Student: Which surface of the target does the binder cover? Here are the two chains.

The target, a NUDIX domain-containing protein from Hyphomicrobiales: MPSAPQRAVSAAIFDKGRFLLVRRGRPPAFGLYAFPGGRVEEGETLENAVRREVMEETGAMLREIRHVVDLEVGSEEEEQRIEFILSVHAAAFAGGTIQAGDDADAAGWFTIEEMEPLPLAGSVLEIARQLAAEPRPASNEDTPCSRSNSDGSITQ

The starting minibinder: SNELKEEIKEEIKEFVREMREEAEEPLSEDYLRRMIRNLIRVEFKERGIEDEELFEEIYEELEEELVLN

Computed backbone of the complex, before any changes:
Amino acid sequence: MPSAPQRAVSAAIFDKGRFLLVRRGRPPAFGLYAFPGGRVEEGETLENAVRREVMEETGAMLREIRHVVDLEVGSEEEEQRIEFILSVHAAAFAGGTIQAGDDADAAGWFTIEEMEPLPLAGSVLEIARQLAAEPRPASNEDTPCSRSNSDGSITQ
Amino acid sequence: SNELKEEIKEEIKEFVREMREEAEEPLSEDYLRRMIRNLIRVEFKERGIEDEELFEEIYEELEEELVLN
């Protein structure tokens, strides 16, 4: 029986038509490109986890961090078991020299076109396309949060 | 040279102040230290500076002013 799933965060960071991706240097998704992120520590808010993990993995500083969607990530060994809940965020790049660090083998900026041939984790390309077609983080300030989004459902 | 150092320090202090105002909770000391180093690297790259002694001098002064106080 699984206990409560662990919480992780990621950030789709956009700047000048590109998203910041890292290549995973450890499981899960070893060798795949993903948005930077990692596990939330005990007592840590999701925003602080995003800032910490992005800084550790890439050196990027962020502004306008906002939650986008929660994804249930299943166990590789038990398809019905939820291993963790991934809270995907969007953010604007606020500065920093990008360097791959900690658990990442590489870090860099990619257009959606450049992402297409990459070995991408999960829904990275789908989420990037969604975000590129949607309002910028600042334009969402006037949109009230929907109750259906707060139920953990992924809007399609 | 001192004018350059103080200019860089003031730009970094303003950036850190803005980040603190936006953050929902206080930024940790480790995060602040990483941010300061990265900001100095950005300033040095933009200005074409390659001076390790100046880098560490700026870092130590900013750490004293922004992290230890």

Tutor: It covers a helix bearing E47, R51 and M55, the strand from M61 to R63, and a neighbouring stretch from A94 to T97. The binder presents two helices and their connecting loop. All structures here are computed rather than measured, and each substitution's effect is inferred from how a prediction model scores the interface.

Student: What happens with F15V and A23R together?

Tutor: That design is far inferior by the score, so the starting sequence remains the working design. Originally, binder F15 in the first helix rests against target M61 and A94, while loop residue A23 grazes target E47 and R51. The variant has no reliable pose, and either substitution could be responsible.

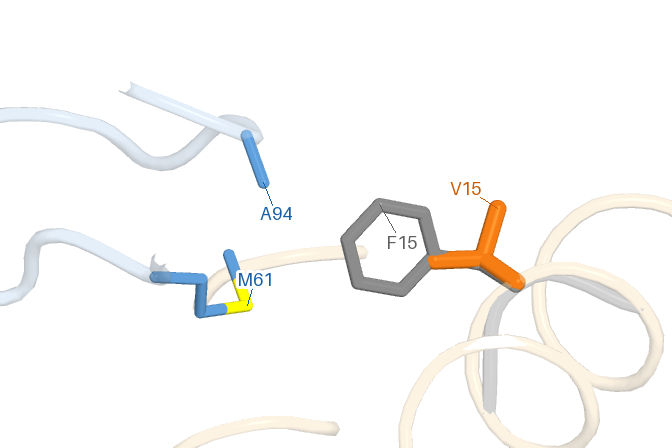
F15V laid onto the earlier pose near target M61 and A94, with the old side chain gray, the new one orange and target residues blue. Here and below, any dashes link polar atoms that lie close in one sampled model; the text counts only contacts that most of the models share.

Student: And E11K?

Tutor: The score is essentially unchanged, and E11 stays. Neither residue at this first-helix position keeps a steady contact with the target, which probably explains why reversing the charge matters so little.

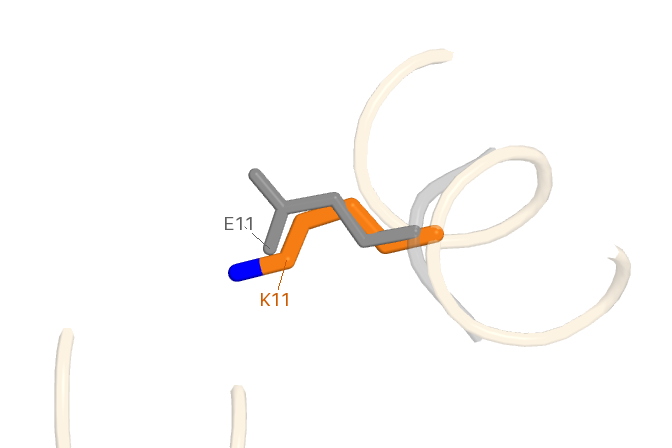
E11K, with no target residue close enough to be drawn.

Student: What does M19Q do?

Tutor: It is superior by the score and enters the working design. Methionine, in the binder's first helix, only brushes target R51 and L62. Glutamine hydrogen bonds to R51 and to the L62 backbone, so its amide seems to satisfy polar groups that methionine leaves unused.

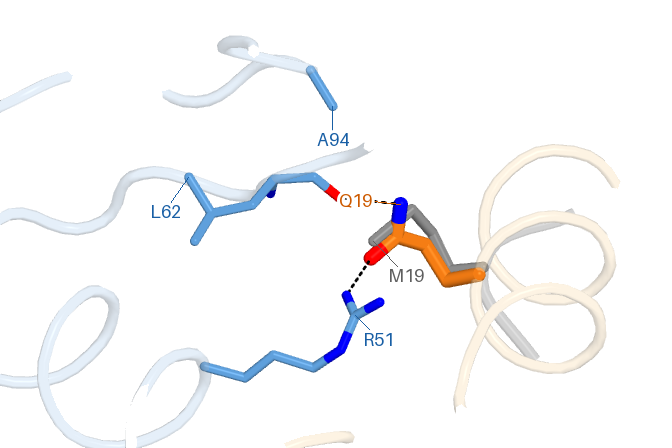
M19Q with target R51, L62 and A94.

Student: How about Y31K with N38Q, in the second helix?

Tutor: By the score, the pair is far inferior, and both are dropped. Binder Y31 lies against target R51, R52 and M55, while N38 touches M61 and hydrogen bonds to the backbone at G59 and T97. No dependable pose emerges afterwards. A lysine near two arginines could be repelled, but this design cannot separate the substitutions.

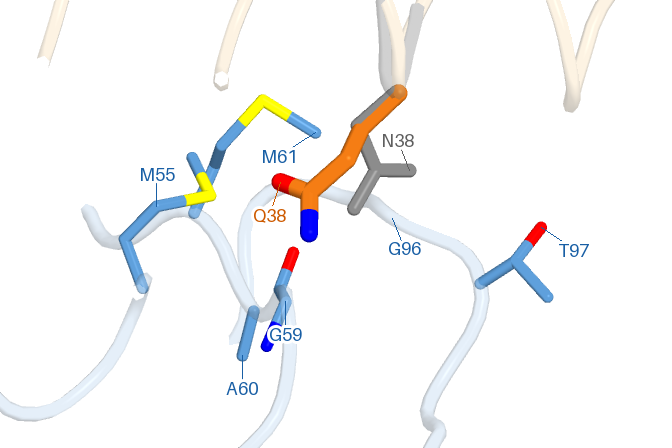
N38Q laid onto the earlier pose, with target M55, G59, A60, M61, G96 and T97.

Student: What about E22D?

Tutor: This design is superior and becomes the working design. Like glutamate, aspartate at this first-helix position touches target R63 and hydrogen bonds to the E64 backbone, but it adds a salt bridge with R51. The shorter side chain apparently places the charge better.

The binder's loop also resettles: E25 and P26 gain backbone hydrogen bonds to target E47 and N48, and L27 meets R51. Binder E24 stops nestling against E47, and Y31 leaves R52.

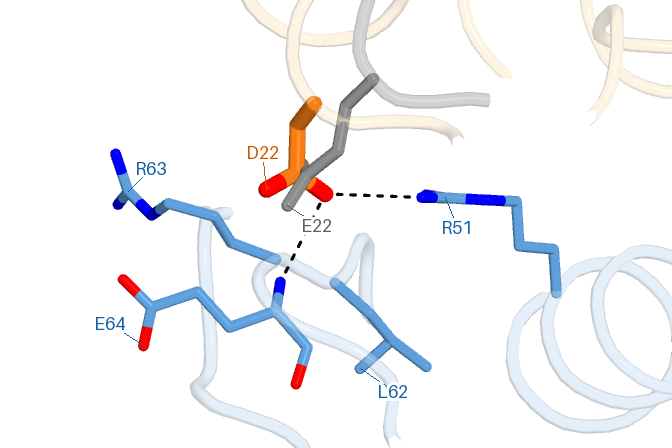
E22D with target R51, L62, R63 and E64.

Student: And A23R by itself?

Tutor: It scores as far inferior, so alanine stays. The light contact with target E47 and R51 gives way to a complex with no trustworthy pose. Arginine may be too bulky here, or repelled by R51. It could also account for the earlier result with F15V, leaving valine's own effect unknown.

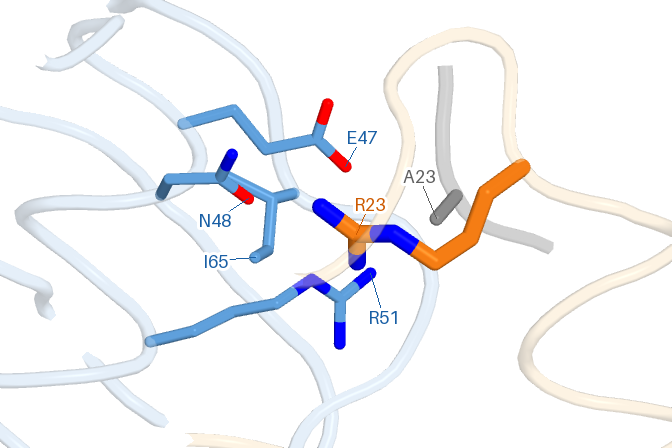
A23R laid onto the earlier pose, with target E47, N48, R51 and I65.

Student: What comes of L27F, in the loop?

Tutor: The score is about level, and the working design keeps leucine. Both side chains lean on target R51, suggesting that either greasy group can cover it. Binder E25 loses its backbone hydrogen bond to E47 at no evident net cost.

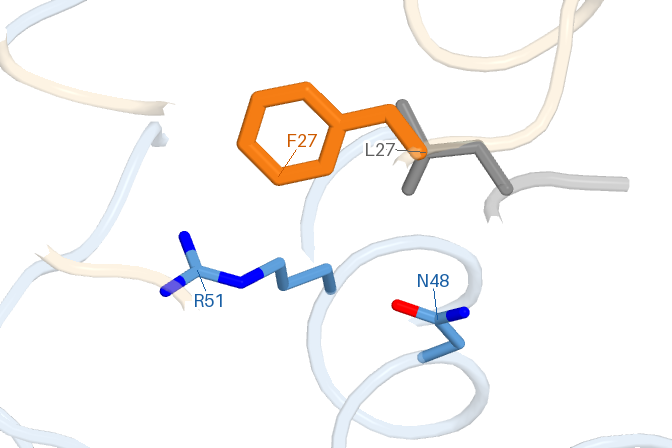
L27F with target N48 and R51.

Student: Suppose F15W accompanies L27F?

Tutor: The result is inferior by the score and is set aside. Binder F27 again meets target R51, while W15 keeps M61 but trades A94 for G95. Since L27F alone is neutral, tryptophan is the likely cause, perhaps because its larger ring sits differently on this patch.

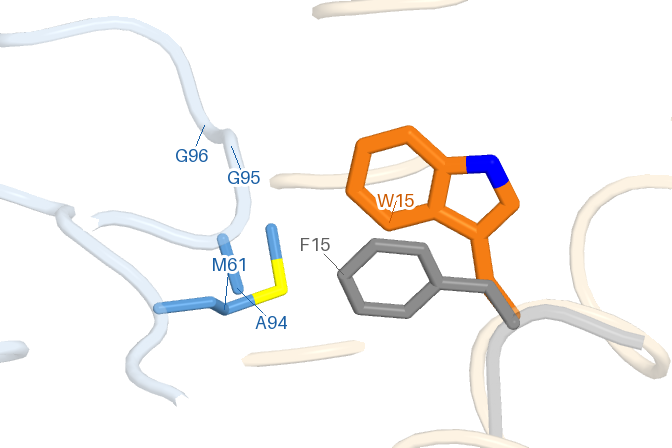
F15W with target M61, A94, G95 and G96.

Student: What about E25G?

Tutor: It makes no real difference to the score and is not adopted. Binder E25 touches target T45 and makes a backbone hydrogen bond to E47, whereas glycine holds no steady contact. L27 also leaves R51, while E24 settles against E47. These loop contacts appear exchangeable.

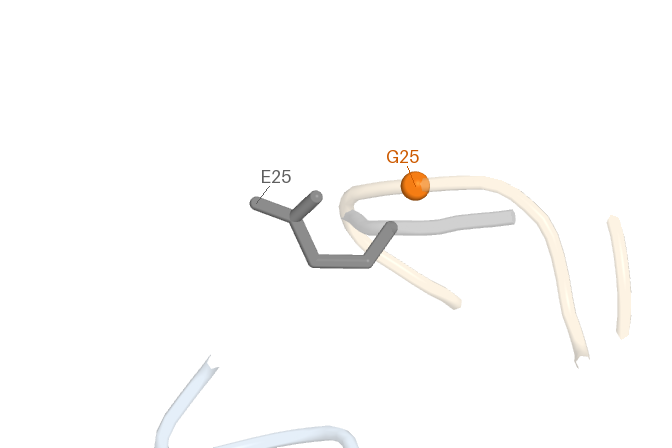
E25G with the old binder laid onto the new pose and no target residue close enough to be drawn.

Student: And F15R together with E24K?

Tutor: The score marks this design as inferior, so neither is kept. Binder R15 loses phenylalanine's hold on target M61 and A94. In the loop, K24 retains the backbone hydrogen bond to E47, removes a pairing of like charges, lies against E47 and bonds to the I65 backbone. That looks helpful, so I suspect R15, though neither is isolated.

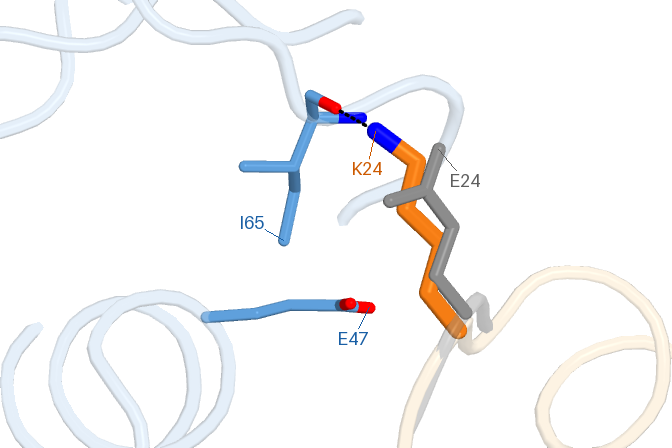
E24K with target E47 and I65.

Student: How does F15Y fare?

Tutor: It is far inferior by the score, and phenylalanine stays. Tyrosine still touches target M61, reaches R147 and replaces the nonpolar contact with A94 by a hydrogen bond to its backbone. The hydroxyl may displace the ring, but the contacts do not explain so large a drop.

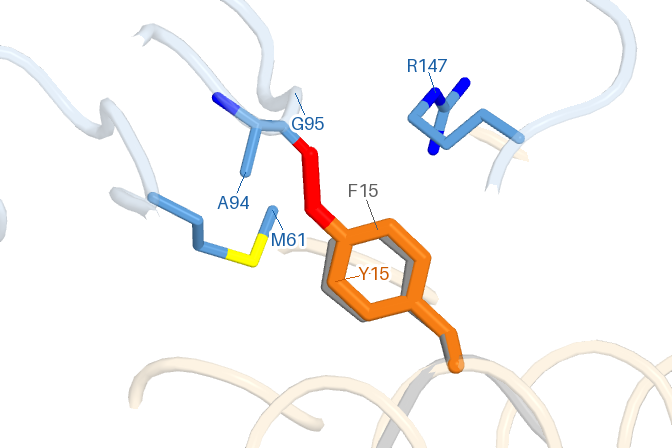
F15Y with the old binder laid onto the new pose, near target M61, A94, G95 and R147.

Student: And F15E?

Tutor: Glutamate is also far inferior and is discarded. It loses target M61 and only skims A94, while binder L27 parts from R51 and D22 ends up near the like-charged E47. A carboxylate is presumably a poor replacement for a ring on this nonpolar patch.

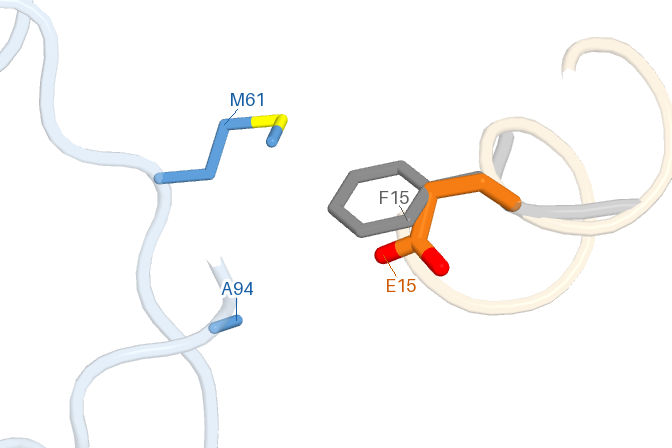
F15E with target M61 and A94.

Student: What happens when L27F is paired with N38Q?

Tutor: The pair is superior by the score, and both join the working design. Binder F27 covers target R51, as leucine does. N38 touches M61 and hydrogen bonds to the G59 backbone, whereas the longer Q38 lies across M55, G59 and M61 and bonds to the T97 backbone.

Because L27F alone is neutral, glutamine's reach probably supplies the gain, possibly with help from F27. This also points to Y31K in the earlier pairing, although the background differs.

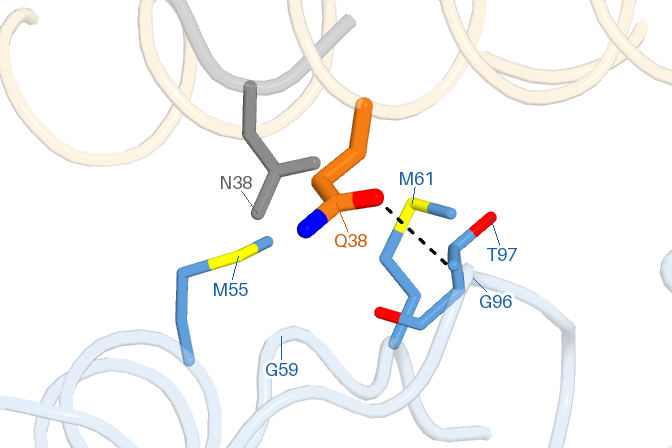
N38Q with target M55, G59, M61, G96 and T97.

Student: What about E18W with Y31F?

Tutor: That combination is inferior, and the working design stands. In the binder's first helix, E18 hardly reaches target P144 and C145, while W18 lies against R63, A94 and T143. F31 keeps R51 and M55 and adds R52. However, binder M35 loses M61, and Q38 loses its bond to T97. The new contacts may come at the expense of better ones, but neither substitution can be singled out.

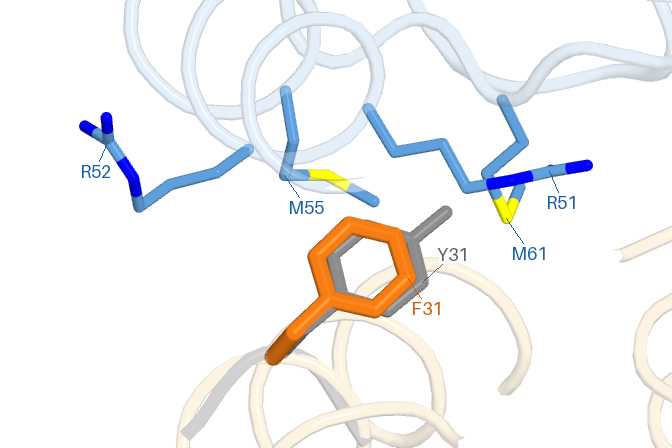
Y31F with target R51, R52, M55 and M61.

Student: What does D22N do?

Tutor: It is inferior by the score, so aspartate remains. Asparagine is similar in size but uncharged, and it gives up the salt bridge with target R51, the contact with R63 and the bond to the E64 backbone. A new salt bridge from binder E18 to R63 does not compensate, suggesting that charge at position 22 matters.

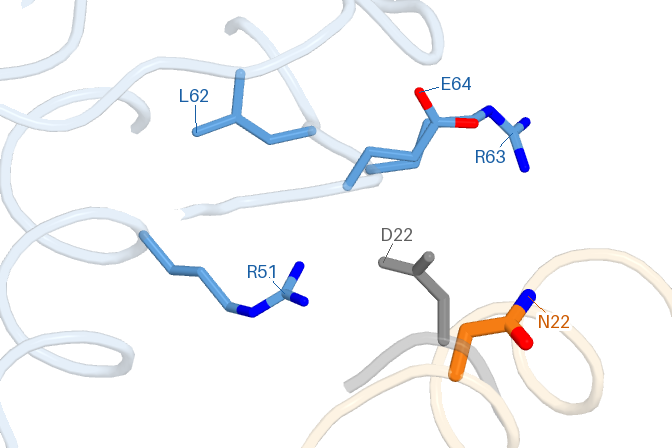
D22N with target R51, L62, R63 and E64.

Student: And E24R?

Tutor: The score barely moves, and E24 stays. Arginine preserves the backbone hydrogen bond to target E47 and rests against that residue, removing the like-charge pairing. That pairing apparently costs little, perhaps because water screens it.

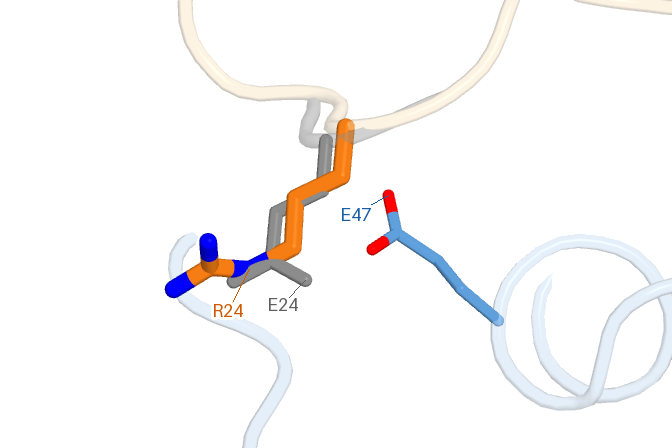
E24R with target E47.

Student: Which design is best overall?

Tutor: The one carrying M19Q, E22D, L27F and N38Q. It is far superior to the start by the score, with a confidently predicted interface, though whether it really binds is unknown.

Its sequence is: SNELKEEIKEEIKEFVREQREDAEEPFSEDYLRRMIRQLIRVEFKERGIEDEELFEEIYEELEEELVLN

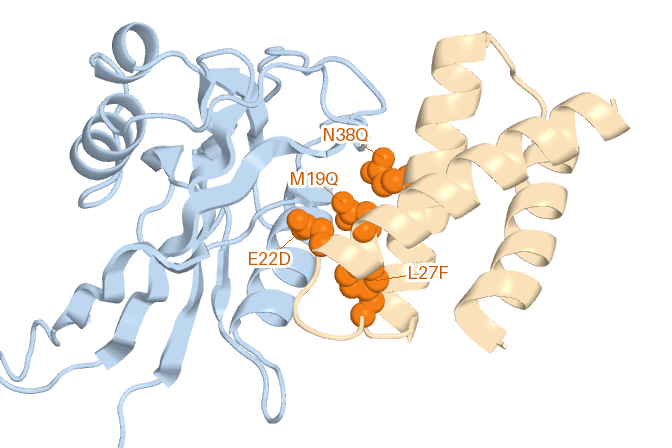
The whole final complex, with the target pale blue, the binder pale orange and side chains that differ from the start as orange spheres.

Student: So what does this target want from a binder?

Tutor: The predictions favor phenylalanine at binder position 15, over target M61 and A94, with M35 and L39 also covering M61. Around target R51 and the L62 to E64 backbone, they favor an amide at 19 and a short acid at 22. At 38, glutamine appears well suited to lying along M55 and M61 while bonding to the T97 backbone. An aromatic ring at 31 covers R51 and M55, and either leucine or phenylalanine serves at 27.

Binder positions 11, 24 and 25 tolerate the substitutions tried singly. The predictions argue against arginine at 23, against removing the charge at 22, and against tyrosine or glutamate at 15. On the weaker evidence of paired substitutions, they also disfavor tryptophan or arginine at 15 and lysine at 31.